Antibody Fv variants against an XRE family transcriptional regulator

The starting design is an antibody Fv modelled against a helical surface of an XRE family transcriptional regulator from Cytophagales, with loops from both chains in contact.

Target sequence: MTQQQFMDFFQDVLISVYANIRDLREKQGFADPEEQDYLRGRLVSYEEILELFRMSARDTGINSRELGL

Starting design: VH: QVQLVQSGAEVKKPGSSVKVSCKASGYTFHLHWTSWVRQAPGQGLEYLGYIFIKKGITNYNEKFKGRVTITADKSTSTAYMELSSLRSEDTAVYYCAREDFVAGEPGGLDVWGQGTMVTVSS VL: DVVMTQSPLSLPVTLGQPASISCRSSQSLQTHFGGDELNWFQQRPGQSPRRLIYKASNRDSGVPDRFSGSGSGTDFTLKISRVEAEDVGVYYCMQDHQSPWTFGQGTKLEIK

This is the structural model for those sequences.
């Protein structure tokens, strides 16, 4: 696996995560109160995972912005 | 350099359709959201919708649902906005814009096309 | 829809003096992550809009440091510390918190 192949793979996954986050936020615009708690929970989970990547990037000396984090 | 270049001005009759193109360069087009915004003469800005090309996800301002269609061609890095059933109040400059993801969060519309004037007159 | 209200709508300013533009949203733009999804744009006469500020307070690349954004929740402010002739134009706030994205009415900045 080349470094470029890994970067392409990583960016592809990351962009899909951001698309899922946007979809959840769009649904919050019309969700019932009970569904709001569910959507909020999913959004928090995505942010926690993203923060793990940002922390790991910092700990390994990788620039988060270069990765799209 | 990141750039969005739009198709030329159009004059249309009421009831017809218009399709405006927006060609992207200088970035990985399919990994960004591309949005459309219009501005009637002497008026403010009005959001139409977006497309995320990689997933084929579109979102439209409900005000225009049923009349606006946003598409893209990844092979030519070009987004399109089609507005049907044109009325005189649709006379406006139509802009495409890229959404920025700084630090993994949306950062607004950071790059704008030059605009395409669409005039609807009988 | 989230309503964005700007004030003033017309802002005549003497060269070299500060300017301040207010933007209020009909609901909070704060995410549960603590950011505010509020952007500021400048539109010079005859030009496309240009982003100045994103996420309420982050200045875009190439934007002079005399521009600053502040505020949170529902109340936001764009400040220009010393107005220059090139700052003439219309300034818009925009929320990208809840679709559809919505803009304020615009504030026309003029040199008096």

Residues are numbered sequentially along each chain, not by an antibody convention. Heavy-chain Trp33, heavy-chain Tyr50 and light-chain Trp101 gather around target Arg22, which forms a salt bridge with heavy-chain Glu99. Heavy-chain Phe52, Lys54 and Phe101 cover the target stretch from Asp12 to Ala19, while the light chain reaches target Arg25, Glu26 and Glu47.

All structures and outcomes here are computed, and none is measured in an assay. Each trial makes one replacement in the template, the best design up to that point.

Trial 1 makes light-chain His97Tyr in CDR-L3, where the histidine only grazes target Arg25. Predicted binding is unchanged, and the template keeps histidine. The tyrosine lies against Arg25 and light-chain His32 gains a backbone hydrogen bond with target Glu47, but the added contact brings no clear advantage in this template.

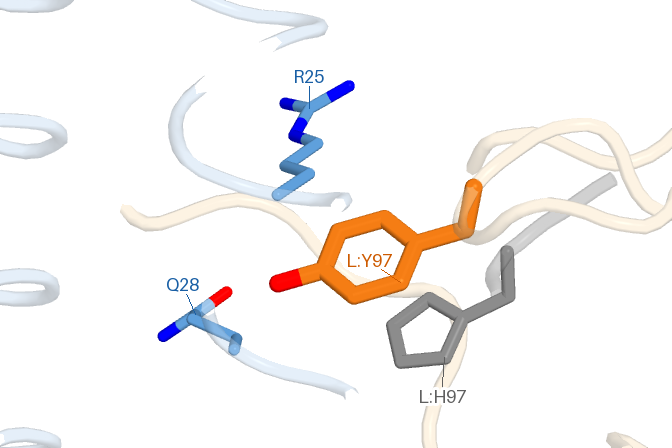
Light-chain His97Tyr beside target Arg25 and Gln28, with the old side chain in gray, the new one in orange and target residues in blue. Throughout, dashed lines are the polar contacts of just the one model drawn; the description keeps to bonds found in a majority of the models.

Trial 2 makes heavy-chain Val102Asp in CDR-H3, where the valine brushes target Arg65. The calculation shows no preference, so valine stays. Aspartate also has only marginal contact with Arg65, and its negative charge finds no salt bridge there.

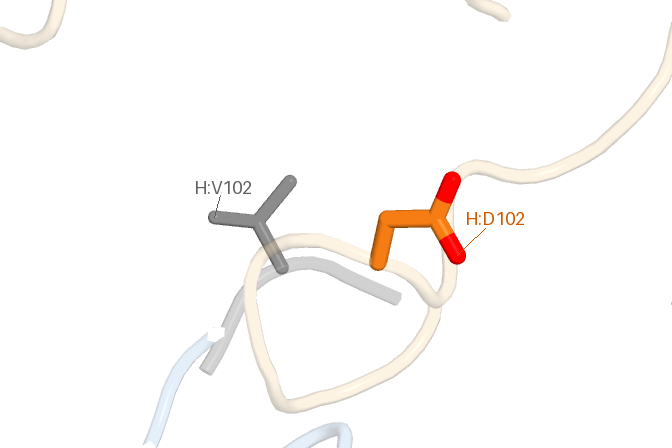
Heavy-chain Val102Asp, with the old binder laid onto the new pose and no target residue close enough to draw.

In trial 3, light-chain Glu37Tyr replaces a CDR-L1 residue that forms a salt bridge with target Arg25. Predicted binding is about the same, and the template stands. The tyrosine rests against Arg25, so ring packing may compensate for the lost charge pair.

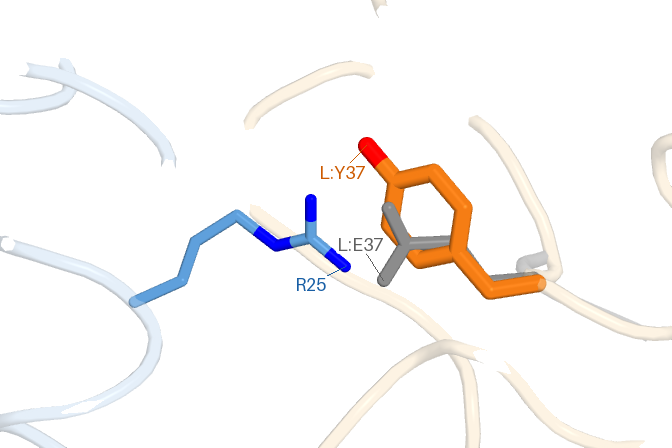
Light-chain Glu37Tyr beside target Arg25.

Trial 4 tests heavy-chain Glu99Gln at the CDR-H3 salt bridge to target Arg22. The replacement is predicted to weaken binding and is dropped. The variant cannot be placed reliably on the target. Since glutamine keeps roughly the shape of glutamate without its charge, the charge is probably what matters.

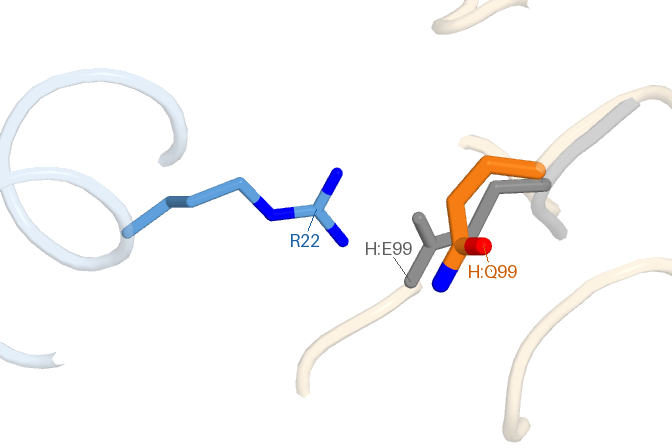
Heavy-chain Glu99Gln near target Arg22, with the variant laid onto the earlier design's pose.

Trial 5 returns to the salt bridge with target Arg25 through light-chain Glu37Leu. Predicted binding is unchanged, and glutamate remains. Leucine hardly reaches Arg25, but heavy-chain Glu105 now pairs with that arginine. With tyrosine also tolerated, the light-chain salt bridge appears dispensable in this template.

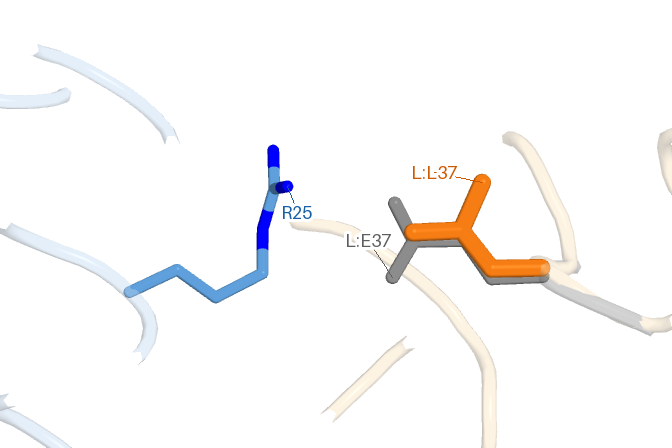
Light-chain Glu37Leu near target Arg25, with the old binder laid onto the new pose.

Trial 6 makes heavy-chain Lys55Tyr in CDR-H2, where the lysine lightly touches target Ser16. The calculation rates the two alike, so lysine is retained. The tyrosine forms a hydrogen bond to Ser16, which may do little more than replace a bond to water.

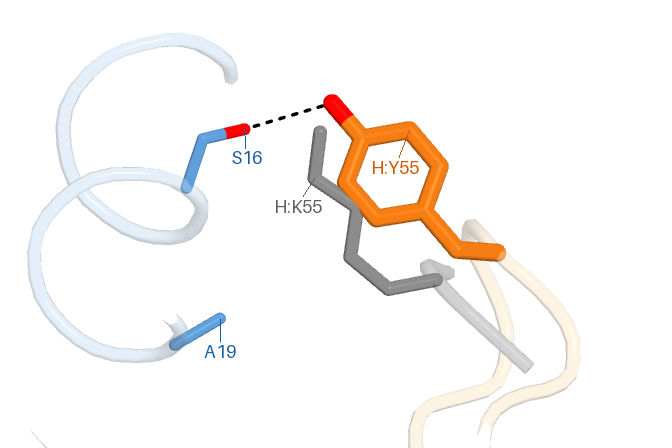
Heavy-chain Lys55Tyr beside target Ser16 and Ala19.

Trial 7 makes heavy-chain Val102Pro, again changing the valine that skims target Arg65. The replacement is predicted to improve binding and enters the template. Proline has no persistent target contact, although heavy-chain Glu105 now lies against target Tyr18. Proline restricts the backbone as valine and aspartate do not, so it may hold CDR-H3 in a suitable shape.

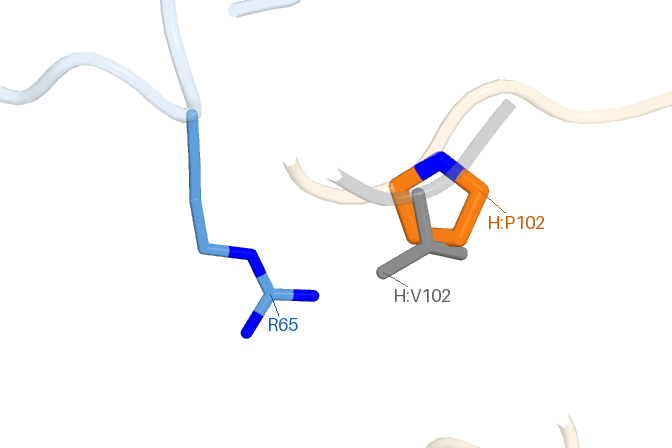
Heavy-chain Val102Pro near target Arg65.

In trial 8, light-chain Trp101Asp replaces the CDR-L3 ring that rests against target Arg22. The variant is expected to be a much weaker binder and is set aside. Its pose is too uncertain to assign contacts. An acid could in principle pair with arginine, but the short aspartate probably cannot replace the broad face of tryptophan.

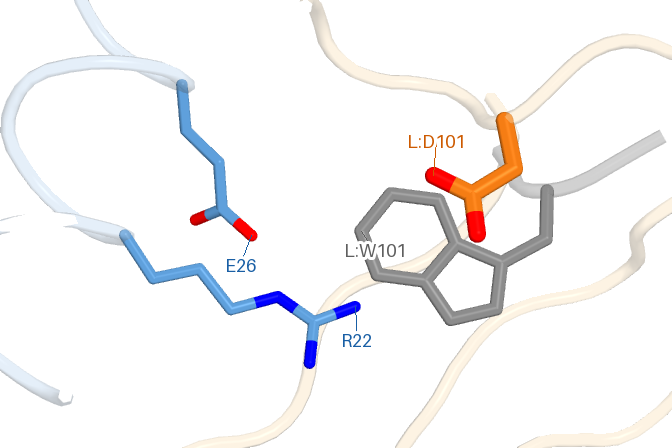
Light-chain Trp101Asp with target Arg22 and Glu26.

Trial 9 makes heavy-chain Phe52Trp in CDR-H2, where the phenylalanine covers target Ile15 and Ala19. The replacement is strongly disfavored by the calculation and is not kept. No dependable pose emerges, but the larger ring system may be too bulky to fit against this part of the helix.

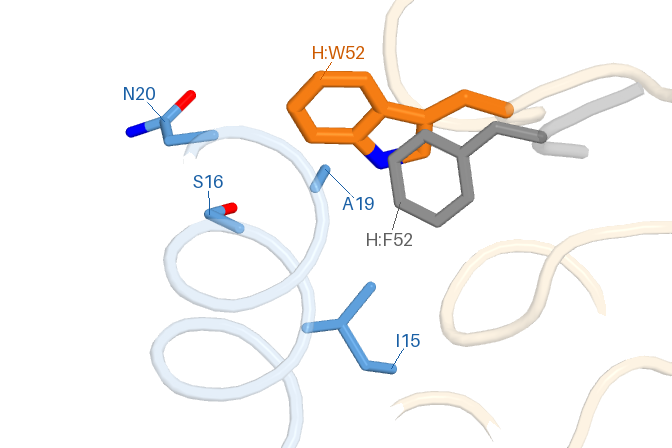
Heavy-chain Phe52Trp with target Ile15, Ser16, Ala19 and Asn20.

Trial 10 tests light-chain Trp101Glu, putting a longer acid in place of the ring against target Arg22. Predicted binding is greatly reduced, and tryptophan stays. This variant also lacks a reliable pose. Extra reach does not rescue an acid here, which suggests a need for bulk or aromatic packing, or an intolerance of negative charge.

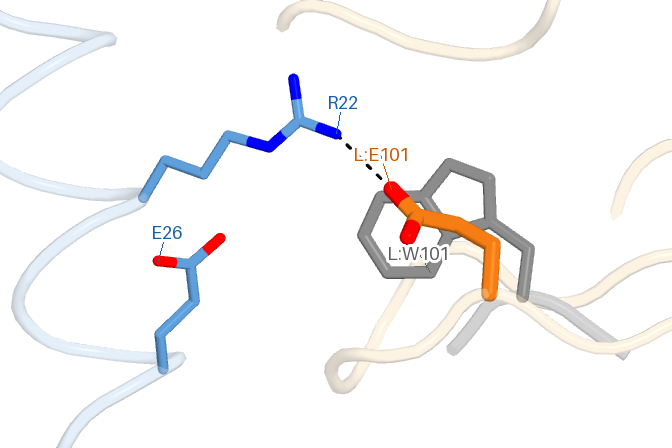
Light-chain Trp101Glu with target Arg22 and Glu26.

Trial 11 repeats light-chain His97Tyr in the template carrying heavy-chain Pro102, where the histidine has no lasting target contact. The replacement is predicted to strengthen binding and is carried forward. Tyrosine again lies against target Arg25, while light-chain Ser99 loses its hydrogen bond to target Glu26. Heavy-chain Pro102 now meets target Gln11, heavy-chain Gly104 bonds backbone to backbone with target Arg65, and heavy-chain Glu105 pairs with target Arg54. The contrast with trial 1 suggests that the benefit depends on the proline, perhaps through the shape of CDR-H3.

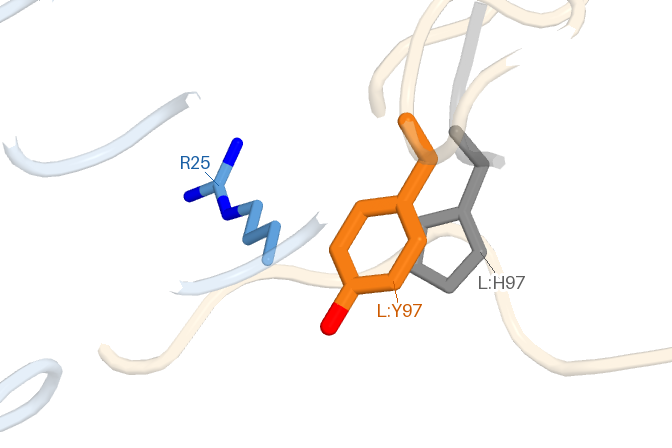
Light-chain His97Tyr beside target Arg25.

Trial 12 makes heavy-chain Gly104Asn at that backbone hydrogen bond to target Arg65. Predicted binding is essentially unchanged, so glycine remains. Asparagine makes its own hydrogen bond to Arg65 and light-chain Ser99 regains target Glu26, but light-chain contacts with target Glu47 and Glu51 are lost. These changes may offset one another.

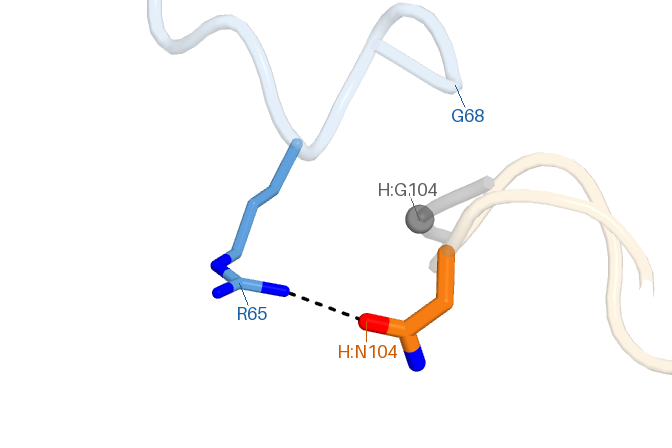
Heavy-chain Gly104Asn with target Arg65 and Gly68.

In trial 13, heavy-chain Tyr50Asn replaces a CDR-H2 ring lying against target Arg22. The replacement is predicted to impair binding and is dropped. Asparagine scarcely reaches Arg22, the pose shifts, and heavy-chain Trp33 leaves target Ile15, Tyr18 and Ala19, although contacts form elsewhere. The tyrosine probably helps seat the Fv on the helix.

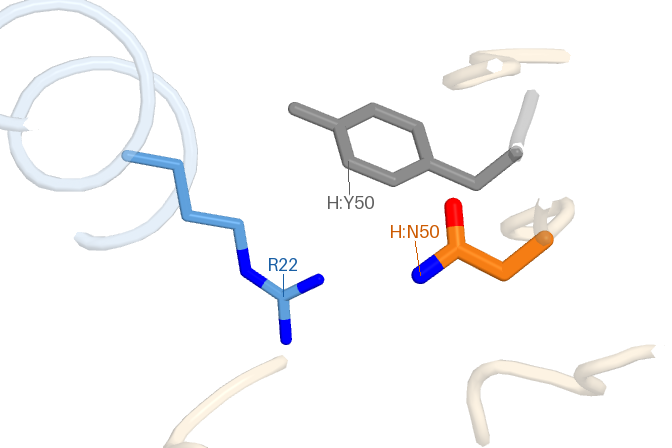
Heavy-chain Tyr50Asn near target Arg22.

Trial 14 makes heavy-chain Trp33Tyr in CDR-H1, where the tryptophan spans target Ile15, Tyr18, Ala19 and Arg22. The variant is favored by the calculation and becomes the template. Tyrosine keeps only the Arg22 contact, and heavy-chain Tyr50 and Phe52 lose their packing against target Arg22 and Ala19, respectively. Heavy-chain Lys55, however, gains a salt bridge to target Asp12 and contact with target Ile15, and heavy-chain Glu105 reaches target Leu69. The smaller ring may let the neighboring loops settle more favorably.

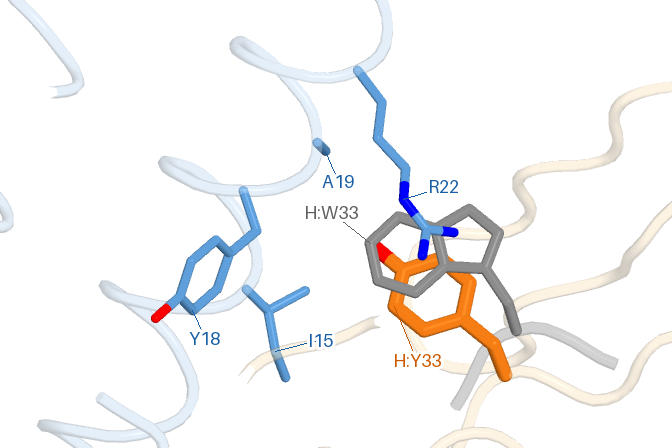
Heavy-chain Trp33Tyr with target Ile15, Tyr18, Ala19 and Arg22.

Trial 15 tests heavy-chain Phe52Leu, where the phenylalanine now rests on target Ile15 alone. The variant is expected to be a stronger binder and is adopted. Leucine preserves that contact, while heavy-chain Lys55, Phe101 and Glu105 gain packing against target Ser16, Gln11 and Tyr18, respectively. Together with the tryptophan result, this suggests that a compact hydrophobic side chain allows a closer fit.

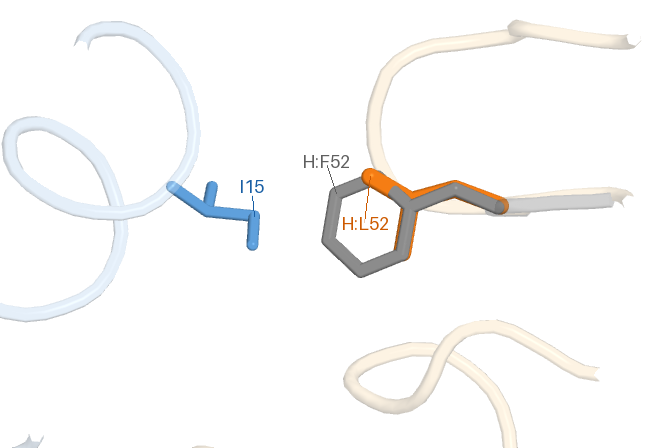
Heavy-chain Phe52Leu beside target Ile15.

Trial 16 makes light-chain Tyr97Asp, exchanging the ring against target Arg25 for an acid. Predicted binding is sharply reduced, and the template keeps tyrosine. Aspartate forms both a salt bridge and a backbone hydrogen bond with Arg25, but heavy-chain Lys55 loses contacts with target Asp12, Ile15 and Ser16. The short-range charge pair may be gained at the expense of the fit elsewhere.

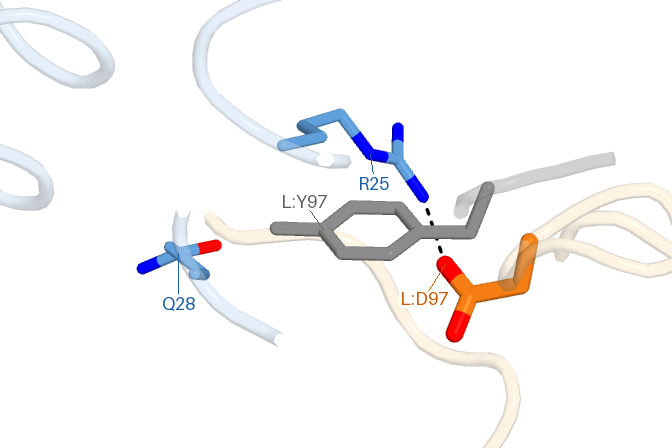
Light-chain Tyr97Asp with target Arg25 and Gln28.

In trial 17, light-chain Phe33Leu replaces a CDR-L1 ring that lies across target Glu47, Glu48 and Glu51. The replacement is predicted to weaken binding greatly and is not kept. Leucine contacts only Glu47, through packing and a backbone hydrogen bond, and heavy-chain Lys55 loses the same contacts as in trial 16. Despite new packing by light-chain His32, the broader ring seems necessary to brace the Fv against the glutamates' nonpolar stems.

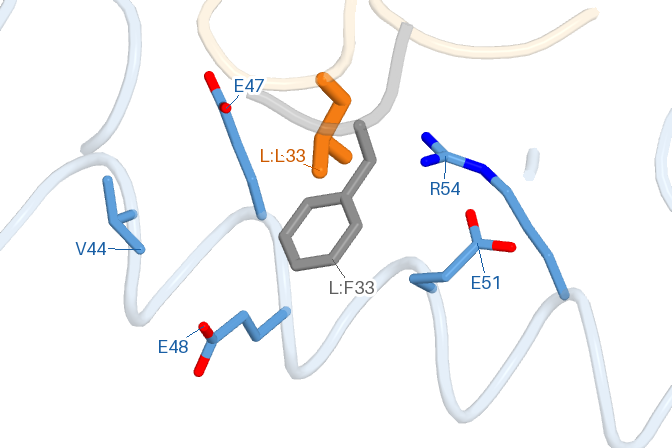
Light-chain Phe33Leu with target Val44, Glu47, Glu48, Glu51 and Arg54.

The best design is the template from trial 15, combining heavy-chain Trp33Tyr/Phe52Leu/Val102Pro with light-chain His97Tyr. Its interface is modelled with confidence, and it is expected to be a much stronger binder than the starting design.

Final design: VH: QVQLVQSGAEVKKPGSSVKVSCKASGYTFHLHYTSWVRQAPGQGLEYLGYILIKKGITNYNEKFKGRVTITADKSTSTAYMELSSLRSEDTAVYYCAREDFPAGEPGGLDVWGQGTMVTVSS VL: DVVMTQSPLSLPVTLGQPASISCRSSQSLQTHFGGDELNWFQQRPGQSPRRLIYKASNRDSGVPDRFSGSGSGTDFTLKISRVEAEDVGVYYCMQDYQSPWTFGQGTKLEIK

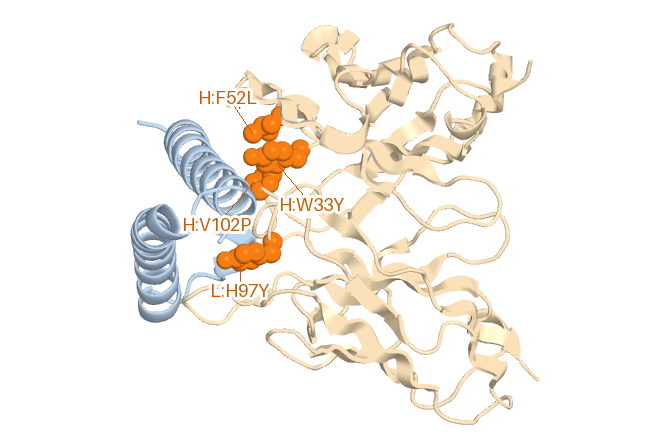
The whole final complex, with the target in pale blue, the binder in pale orange and side chains that differ from the start as orange spheres.

Against this target, the predictions favor meeting target Arg22 with an acid at heavy-chain position 99, tryptophan at light-chain position 101 and tyrosine at heavy-chain position 33. Heavy-chain Tyr50 is preferred to asparagine, although its direct contact does not persist. Target Ile15 suits a compact hydrophobic residue at heavy-chain position 52, and target Glu47, Glu48 and Glu51 suit phenylalanine at light-chain position 33. Target Arg25 favors tyrosine at light-chain position 97 once heavy-chain Pro102 is present. In the final model, heavy-chain Phe101 also packs broadly around target Leu14, Ile15 and Tyr18, and heavy-chain Lys54 and Lys55 pair with target Asp12, though no trial isolates these contacts.

The predictions disfavor neutralizing heavy-chain Glu99, enlarging heavy-chain position 52, trimming light-chain Phe33, and trading the rings at light-chain positions 97 and 101 for acids, even though both face target arginines.